Target, a bacterial MPN domain-containing protein: MAIELPQQQIERIREHGQETYPNECCGVLLGKEQDGRKVVLEILPLKNARDDSPRNRFLILPEDILHSDREARRRGLEIVGFYHSHPDHPARPSEFDREHAWPWYTYLILAVEKGHPKELTAWLLSDGRSFFPEEMRIAGDGNTKQISSTPSGSSSAATL

Starting design, a 93-residue helical minibinder: SAFSDKYKRAMRNYVDFMDVAERYQAADDKTALYREAIAMARRQLNKEERAGSDPAAVRRTRATLNRVNGMGTDASASELISYYQGIRSIIKN

Predicted structure:
């Protein structure tokens, strides 16, 4: 399974992570599934509801999911995944991310080190509830970049 | 695919439940929305039980359903949401 992302939307994710540093950012990936491939067309940035300094973590509220679904449907798109950032930690899923993830949906993780966006990685949750890397393909520009994964388990996603 | 359909349907059902819970919280007359929320939750839990999903988790979640059902419209939207999240956890496993 692979996910295709427009360069413009990758840059928007990077900007969002930089803007919220040192707090985690989060948002929704809107797109379509075509022949087992997810094609992201737009992102929907969300306000992180969690504000526990210094242990800030993102929180996606139930109403954010409802709102995101309504917006996706209004645009003729579907939710294909989510993104969040890891301030000062590698772009790898935490145990909290694993506990709250769904199989099939793509989870993008952006590392932001000292306010500078770094790696963006893509992950899928298996039926056995283990994350594995998803192939990420960058679309729609003449300036293709490779995104690499680095192991980490230090970051946490927000609670209910 | 069947894999894709399973998890997309689970997310759809969750969103539909959240929509009912939001309307329930705002409603002056909660009776019909309460019945709808309980029926949605019961239907999903029965499906998980038939599928042989984690029997201990199903048992715990059904006990919570019975308690929430006993409250009637005294149950808060947040209690309904918390209950459905227990069912969602079974599905995700």
């Amino acid at each position: 399974m692979a996910i295709e992302l427009p360069q413009q939307q990758i840059e928007r994710i990077r900007e969002h992570g930089q803007e919220t540093y040192p707090n985690e950012c989060c948002g929704v990936l809107l797109g379509k599934e075509q022949d087992g491939r997810k094609v992201v067309l737009e992102i929907l940035p969300l306000k992180n509801a969690r504000d526990d300094s210094p242990r800030n973590r993102f929180l996606i509220l139930p109403e954010d999911i409802l709102h995101s679904d309504r917006e996706a449907r209004r645009r003729g798109l579907e939710i294909v995944g989510f993104y969040h950032s890891h301030p000062d930690h590698p772009a790898r899923p935490s145990e909290f991310d694993r506990e709250h993830a769904w199989p099939w949906y793509t989870y993008l993780i952006l590392a932001v080190e000292k306010g500078h966006p770094k790696e963006l990685t893509a992950w899928l949750l298996s039926d056995g509830r283990s994350f594995f890397p998803e192939e990420m393909r960058i679309a729609g520009d003449g300036n293709t970049k490779q995104i690499s994964s680095t192991p980490s388990g230090s970051s946490s996603a927000a609670t209910l | 695919s069947a894999f894709s359909d399973k998890y997309k349907r689970a997310m759809r059902n969750y969103v539909d439940f959240m929509d009912v819970a939001e309307r329930y919280q705002a409603a002056d007359d909660k009776t019909a929305l309460y019945r709808e929320a309980i029926a949605m939750a019961r239907r999903q839990l029965n499906k998980e039980e038939r599928a042989g999903s984690d029997p201990a988790a199903v048992r715990r979640t059904r006990a919570t359903l019975n308690r929430v059902n006993g409250m009637g419209t005294d149950a808060s939207a947040s209690e309904l949401i918390s209950y459905y999240q227990g069912i969602r956890s079974i599905i995700k496993n």

The site has two parts: a target loop rich in aromatics (W102, P103, W104, Y105), and a helical face where P62, I65 and L66 sit alongside the charged D69 and R70. Binder helix 1 spans both. Its F3, Y7, A10 and M11 meet the loop, its K8 pairs with target E33 and E78, and its stretch from R12 to E22 follows the helical face. From binder helix 4, R88 and K92 reach target W102. All structures here are computed, and every statement about binding rests on a prediction of the interface, with nothing measured.

Each mutant is compared with its parent, the best design up to that point.

## Mutant 1: around the aromatic loop

With Y7->K/K8->N/A10->M/R88->L, the modelled interface deteriorates sharply. In the parent, Y7 hydrogen-bonds to target D127, K8 makes its salt bridges, and A10 and R88 touch target W102. The mutant cannot be placed reliably, so its contacts are unknown, and no single replacement can take the blame.

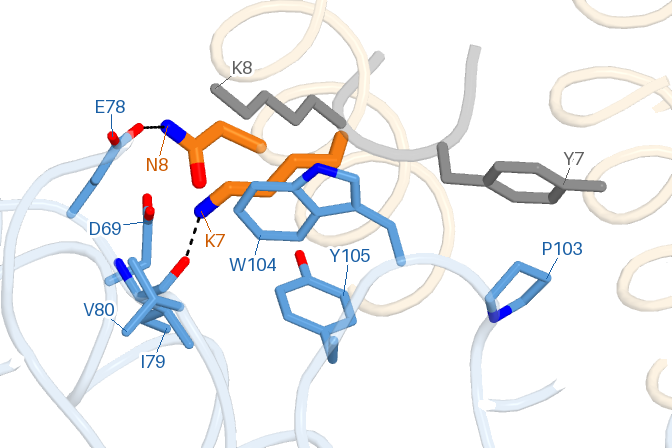
Y7->K and K8->N, with old side chains in gray, new ones in orange, and target residues including E78, P103 and W104 in blue. In every panel, a dashed line is a polar contact in that particular model; the text counts only contacts that most of the models share.

## Mutant 2: positions 7, 10, 22 and 92

Y7->F/A10->M/E22->D/K92->Q is expected to be a weaker binder. Lacking the hydroxyl, F7 loses the hydrogen bond to target D127, and Q92 gives up those to the backbone of target E99 and H100. M10 and D22 keep their predecessors' partners, so the lost hydrogen bonds are plausible causes, though none is isolated.

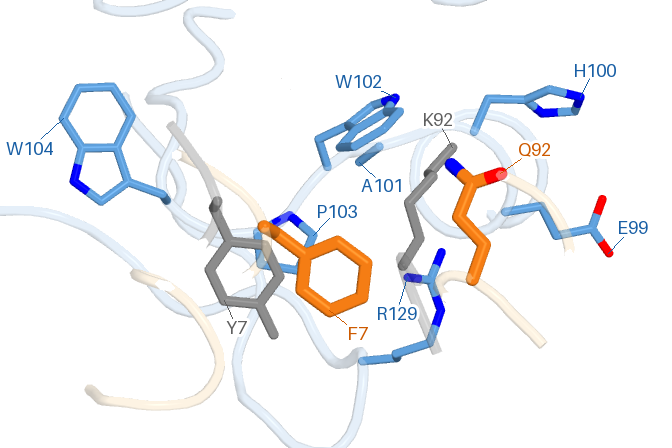
K92->Q and Y7->F near target E99, H100, W102 and P103.

## Mutant 3: position 81

I81->V makes little difference to the prediction. This helix 4 isoleucine only grazes target P62, so valine presumably gives up little by falling out of reach.

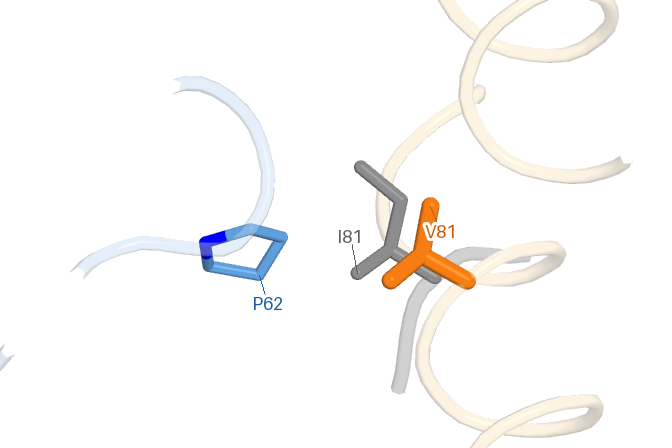
I81->V beside target P62.

## Mutant 4: position 4

S4->I makes the modelled interface deteriorate. Serine lies just within reach of target E33 and W104. Isoleucine settles against W104, but binder F3 loses its contact with that ring, so the added hydrophobic bulk may simply displace a neighbour.

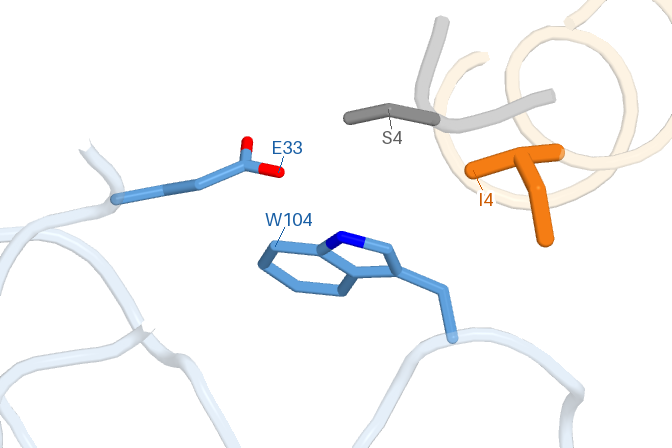
S4->I with target E33 and W104.

## Mutant 5: position 3

F3->R is expected to bind about as well as the parent. The phenyl ring's packing against target P103, W104 and D127 gives way to a salt bridge with D127, while binder S4 and Y7 take up contact with W104. The exchange appears roughly even.

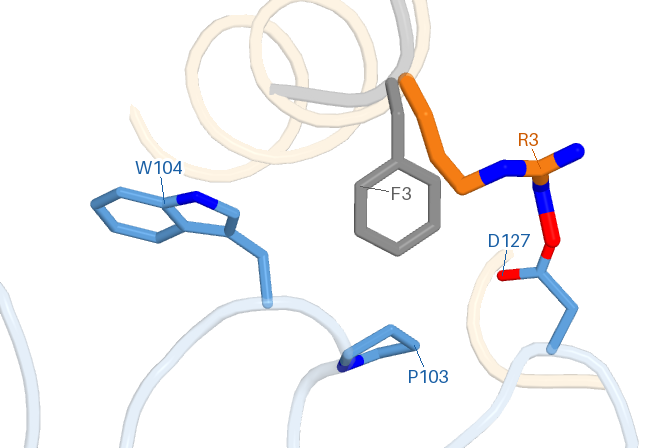
F3->R with target P103, W104 and D127.

## Mutant 6: position 8

K8->Y is expected to be a far weaker binder. Lysine suits this spot, laying its aliphatic stem on target W104 and offering its charge to E33 and E78. No dependable pose emerges with tyrosine, probably because a neutral ring cannot replace those salt bridges. Mutant 1 also lacks this charge.

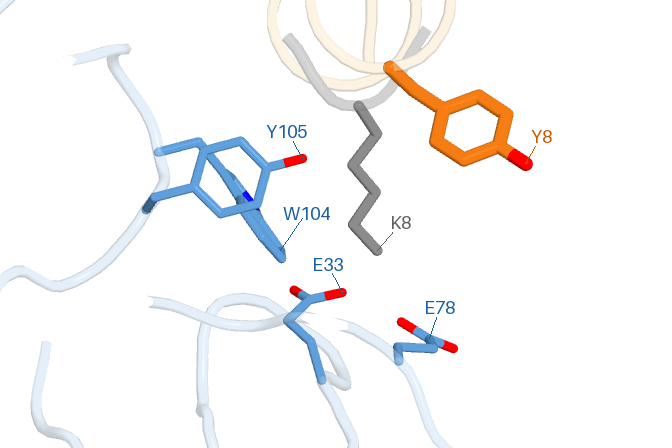
K8->Y among target E33, E78, W104 and Y105.

## Mutant 7: position 15

After V15->S, the modelled interface deteriorates severely. Valine rests against target D69, whereas the serine mutant has no trustworthy placement. Lost nonpolar packing is a reasonable guess, although that contact alone hardly explains so large an effect.

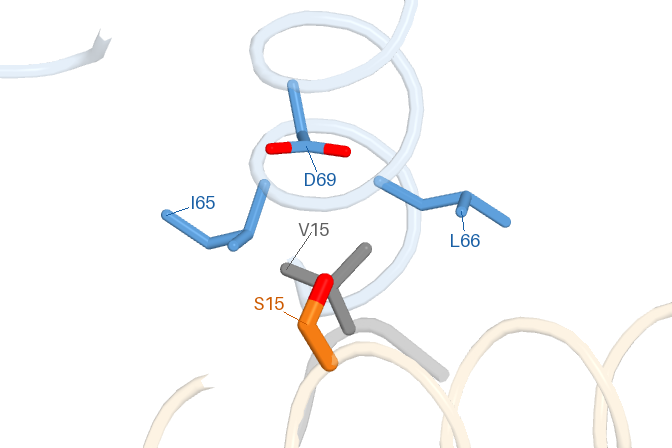
V15->S laid onto the parent's pose, near target I65, L66 and D69.

## Mutant 8: position 4

With S4->R, the modelled interface improves. Where serine scarcely reaches, arginine lies against target W104 and forms a salt bridge with E33. Isoleucine also reaches W104 yet fares worse, which suggests that the charge on a long, flexible chain is what helps. Binder K6 also gains a salt bridge to target D127. This mutant becomes the parent.

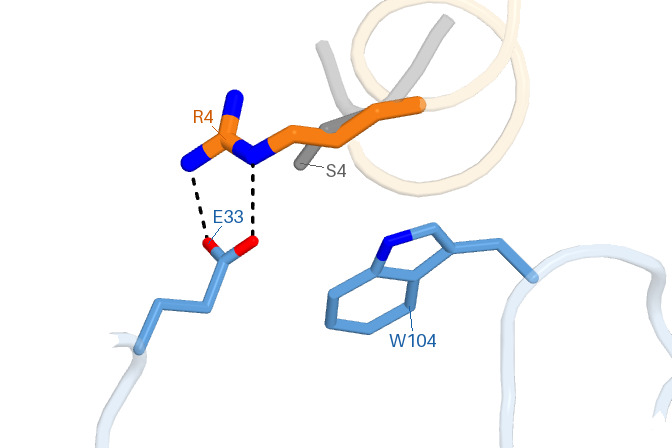
S4->R with target E33 and W104.

## Mutant 9: position 10

A10->F is expected to weaken binding. Phenylalanine makes fuller contact with target W102 than alanine does, but binder R4 leaves target E33 for the backbone of P103 and L125, and binder F3 comes off target W104. The larger ring seems to unsettle the surrounding arrangement.

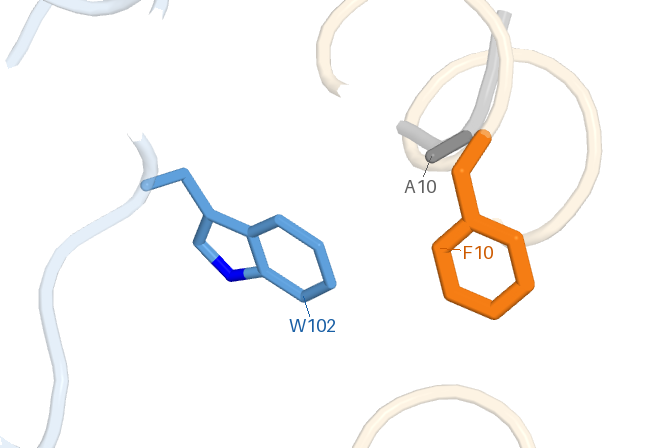
A10->F beside target W102.

## Mutant 10: positions 3, 6, 7 and 92

F3->L/K6->D/Y7->F/K92->E gives a much poorer modelled interface. The binder shifts: F7 now lies among target I65, F82, W102 and Y105, L3 only brushes the loop, and K8 abandons target E33 and E78 for D69. The charge reversals remove K6's salt bridge to target D127 and K92's hydrogen bonds to the backbone of target E99 and H100. Their separate costs cannot be untangled.

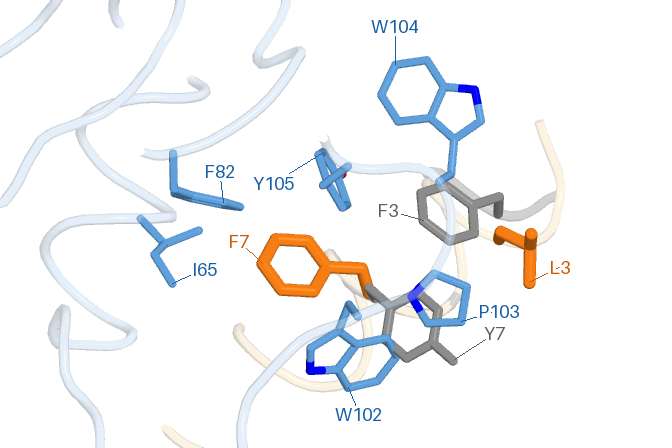
Y7->F and F3->L, with the parent laid onto the new pose, near target I65, F82 and W102 to Y105.

## Mutant 11: position 88

R88->V is expected to be a stronger binder. Both residues touch target W102, but compact, nonpolar valine may fit the indole better and leave its neighbours room. Consistent with that, binder K92 regains contact with W102, and binder N93 gains a hydrogen bond to target R129. V88 joins R4 in the parent.

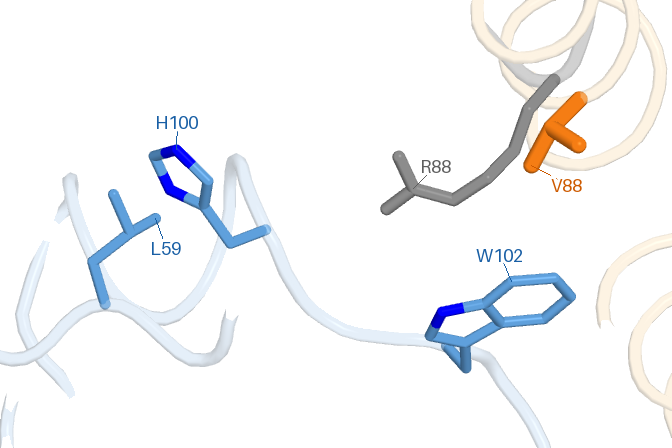
R88->V with target L59, H100 and W102.

## Mutant 12: positions 18, 19, 58 and 83

With M18->L/D19->E/V58->I/Y83->L, the modelled interface improves. L18 covers the same hydrophobic patch as methionine, target P62, I65 and L66, perhaps with less flexibility to lose. Position 19 exchanges a salt bridge to target R70 for contact with L66. Binder positions 58 and 83 make no lasting contact before or after, so any effect there is presumably through the fold. The contacts do not single out a cause, and all four replacements are carried forward.

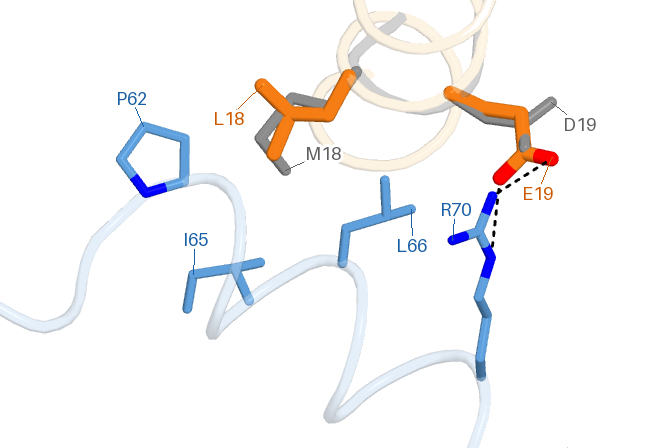
M18->L and D19->E against target P62, I65, L66 and R70.

## Mutant 13: position 11

M11->Y leaves the modelled interface about level with the parent's. Tyrosine keeps methionine's contacts with target W102 and Y105 and adds F82. This aromatic cluster apparently accepts either large side chain, and methionine stays.

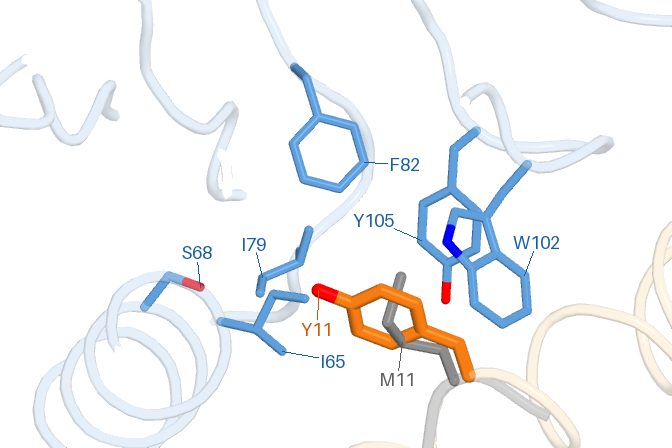
M11->Y among target F82, W102 and Y105.

## Mutant 14: position 19

Predicted binding hardly moves with E19->D. Aspartate recovers the salt bridge to target R70 and gives up L66. The two acids look interchangeable, which suggests that mutant 12 owes its gain mainly to its other replacements.

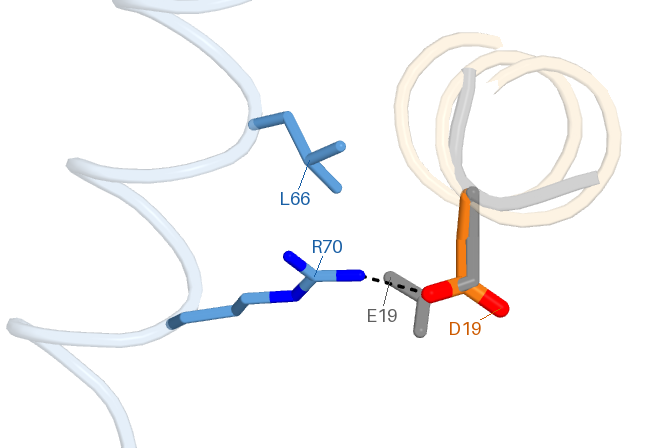
E19->D with target L66 and R70.

## Mutant 15: position 93

N93->Y is expected to bind much like the parent. Either side chain leans on target R129 from the binder's C terminus, and the ring finds no additional partner.

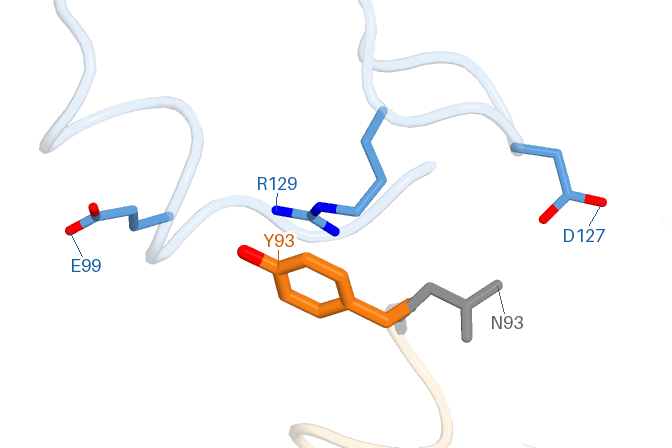
N93->Y near target E99, D127 and R129.

## Mutant 16: position 9

With R9->K, the modelled interface is essentially unchanged. The charge is conserved, and neither residue makes sustained contact with the target.

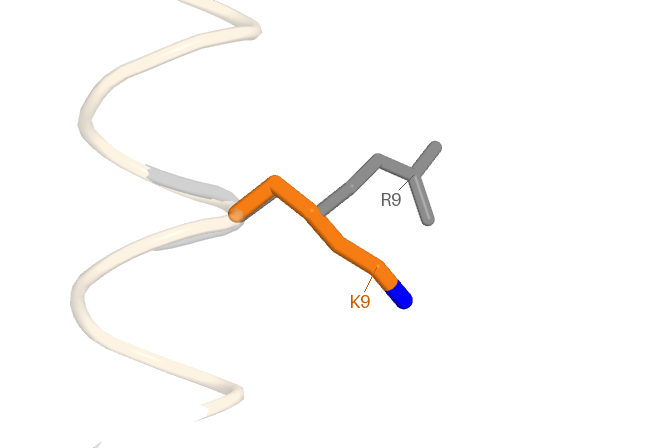
R9->K, with no target residue close enough to be drawn.

## Mutant 17: position 15

V15->I is predicted to be roughly neutral. Isoleucine keeps the contact with target D69 and extends to I65. Set against serine, this suggests that the position needs nonpolar bulk and that valine already supplies enough.

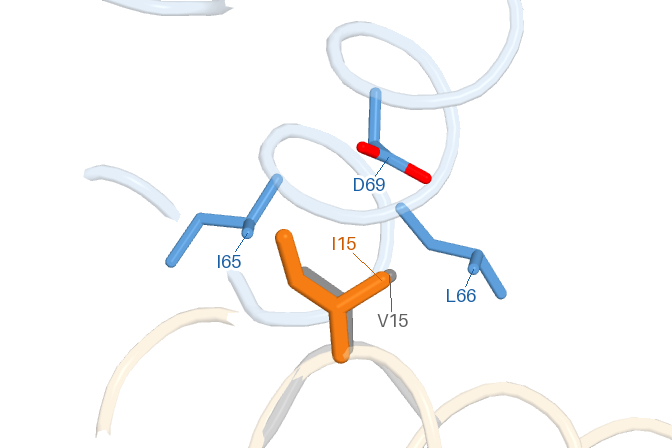
V15->I with target I65, L66 and D69.

## The best design

The best design overall is mutant 12: SAFRDKYKRAMRNYVDFLEVAERYQAADDKTALYREAIAMARRQLNKEERAGSDPAAIRRTRATLNRVNGMGTDASASELISLYQGIVSIIKN

It carries S4->R/M18->L/D19->E/V58->I/Y83->L/R88->V. Its interface is modelled with confidence, and it is expected to be a far stronger binder than the starting design.

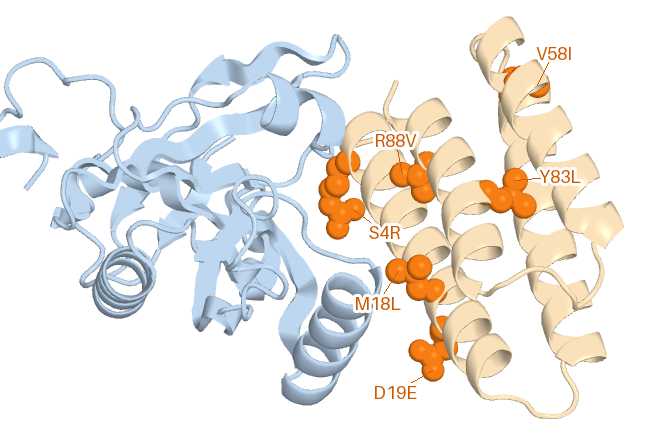
The final complex, with the target in pale blue, the binder in pale orange, and side chains that differ from the start as orange spheres.

## What this target wants

The predictions favor long, positive side chains at binder positions 4 and 8, lying on target W104 and reaching the acidic patch of E33 and E78. They also favor a branched nonpolar residue at 15, and valine over arginine at 88, against target W102. Methionine or tyrosine serves at 11, and either acid at 19. The best design has leucine at 18 on the target's hydrophobic helical patch and keeps the hydrogen bonds of binder Y7 and K92, although these positions are never varied alone.

The clearest things to avoid are tyrosine in place of the charge at 8 and serine at 15. Extra hydrophobic bulk beside the aromatic loop also calls for caution: isoleucine at 4 and phenylalanine at 10 each gain local packing, yet both cost contacts nearby and are expected to weaken binding.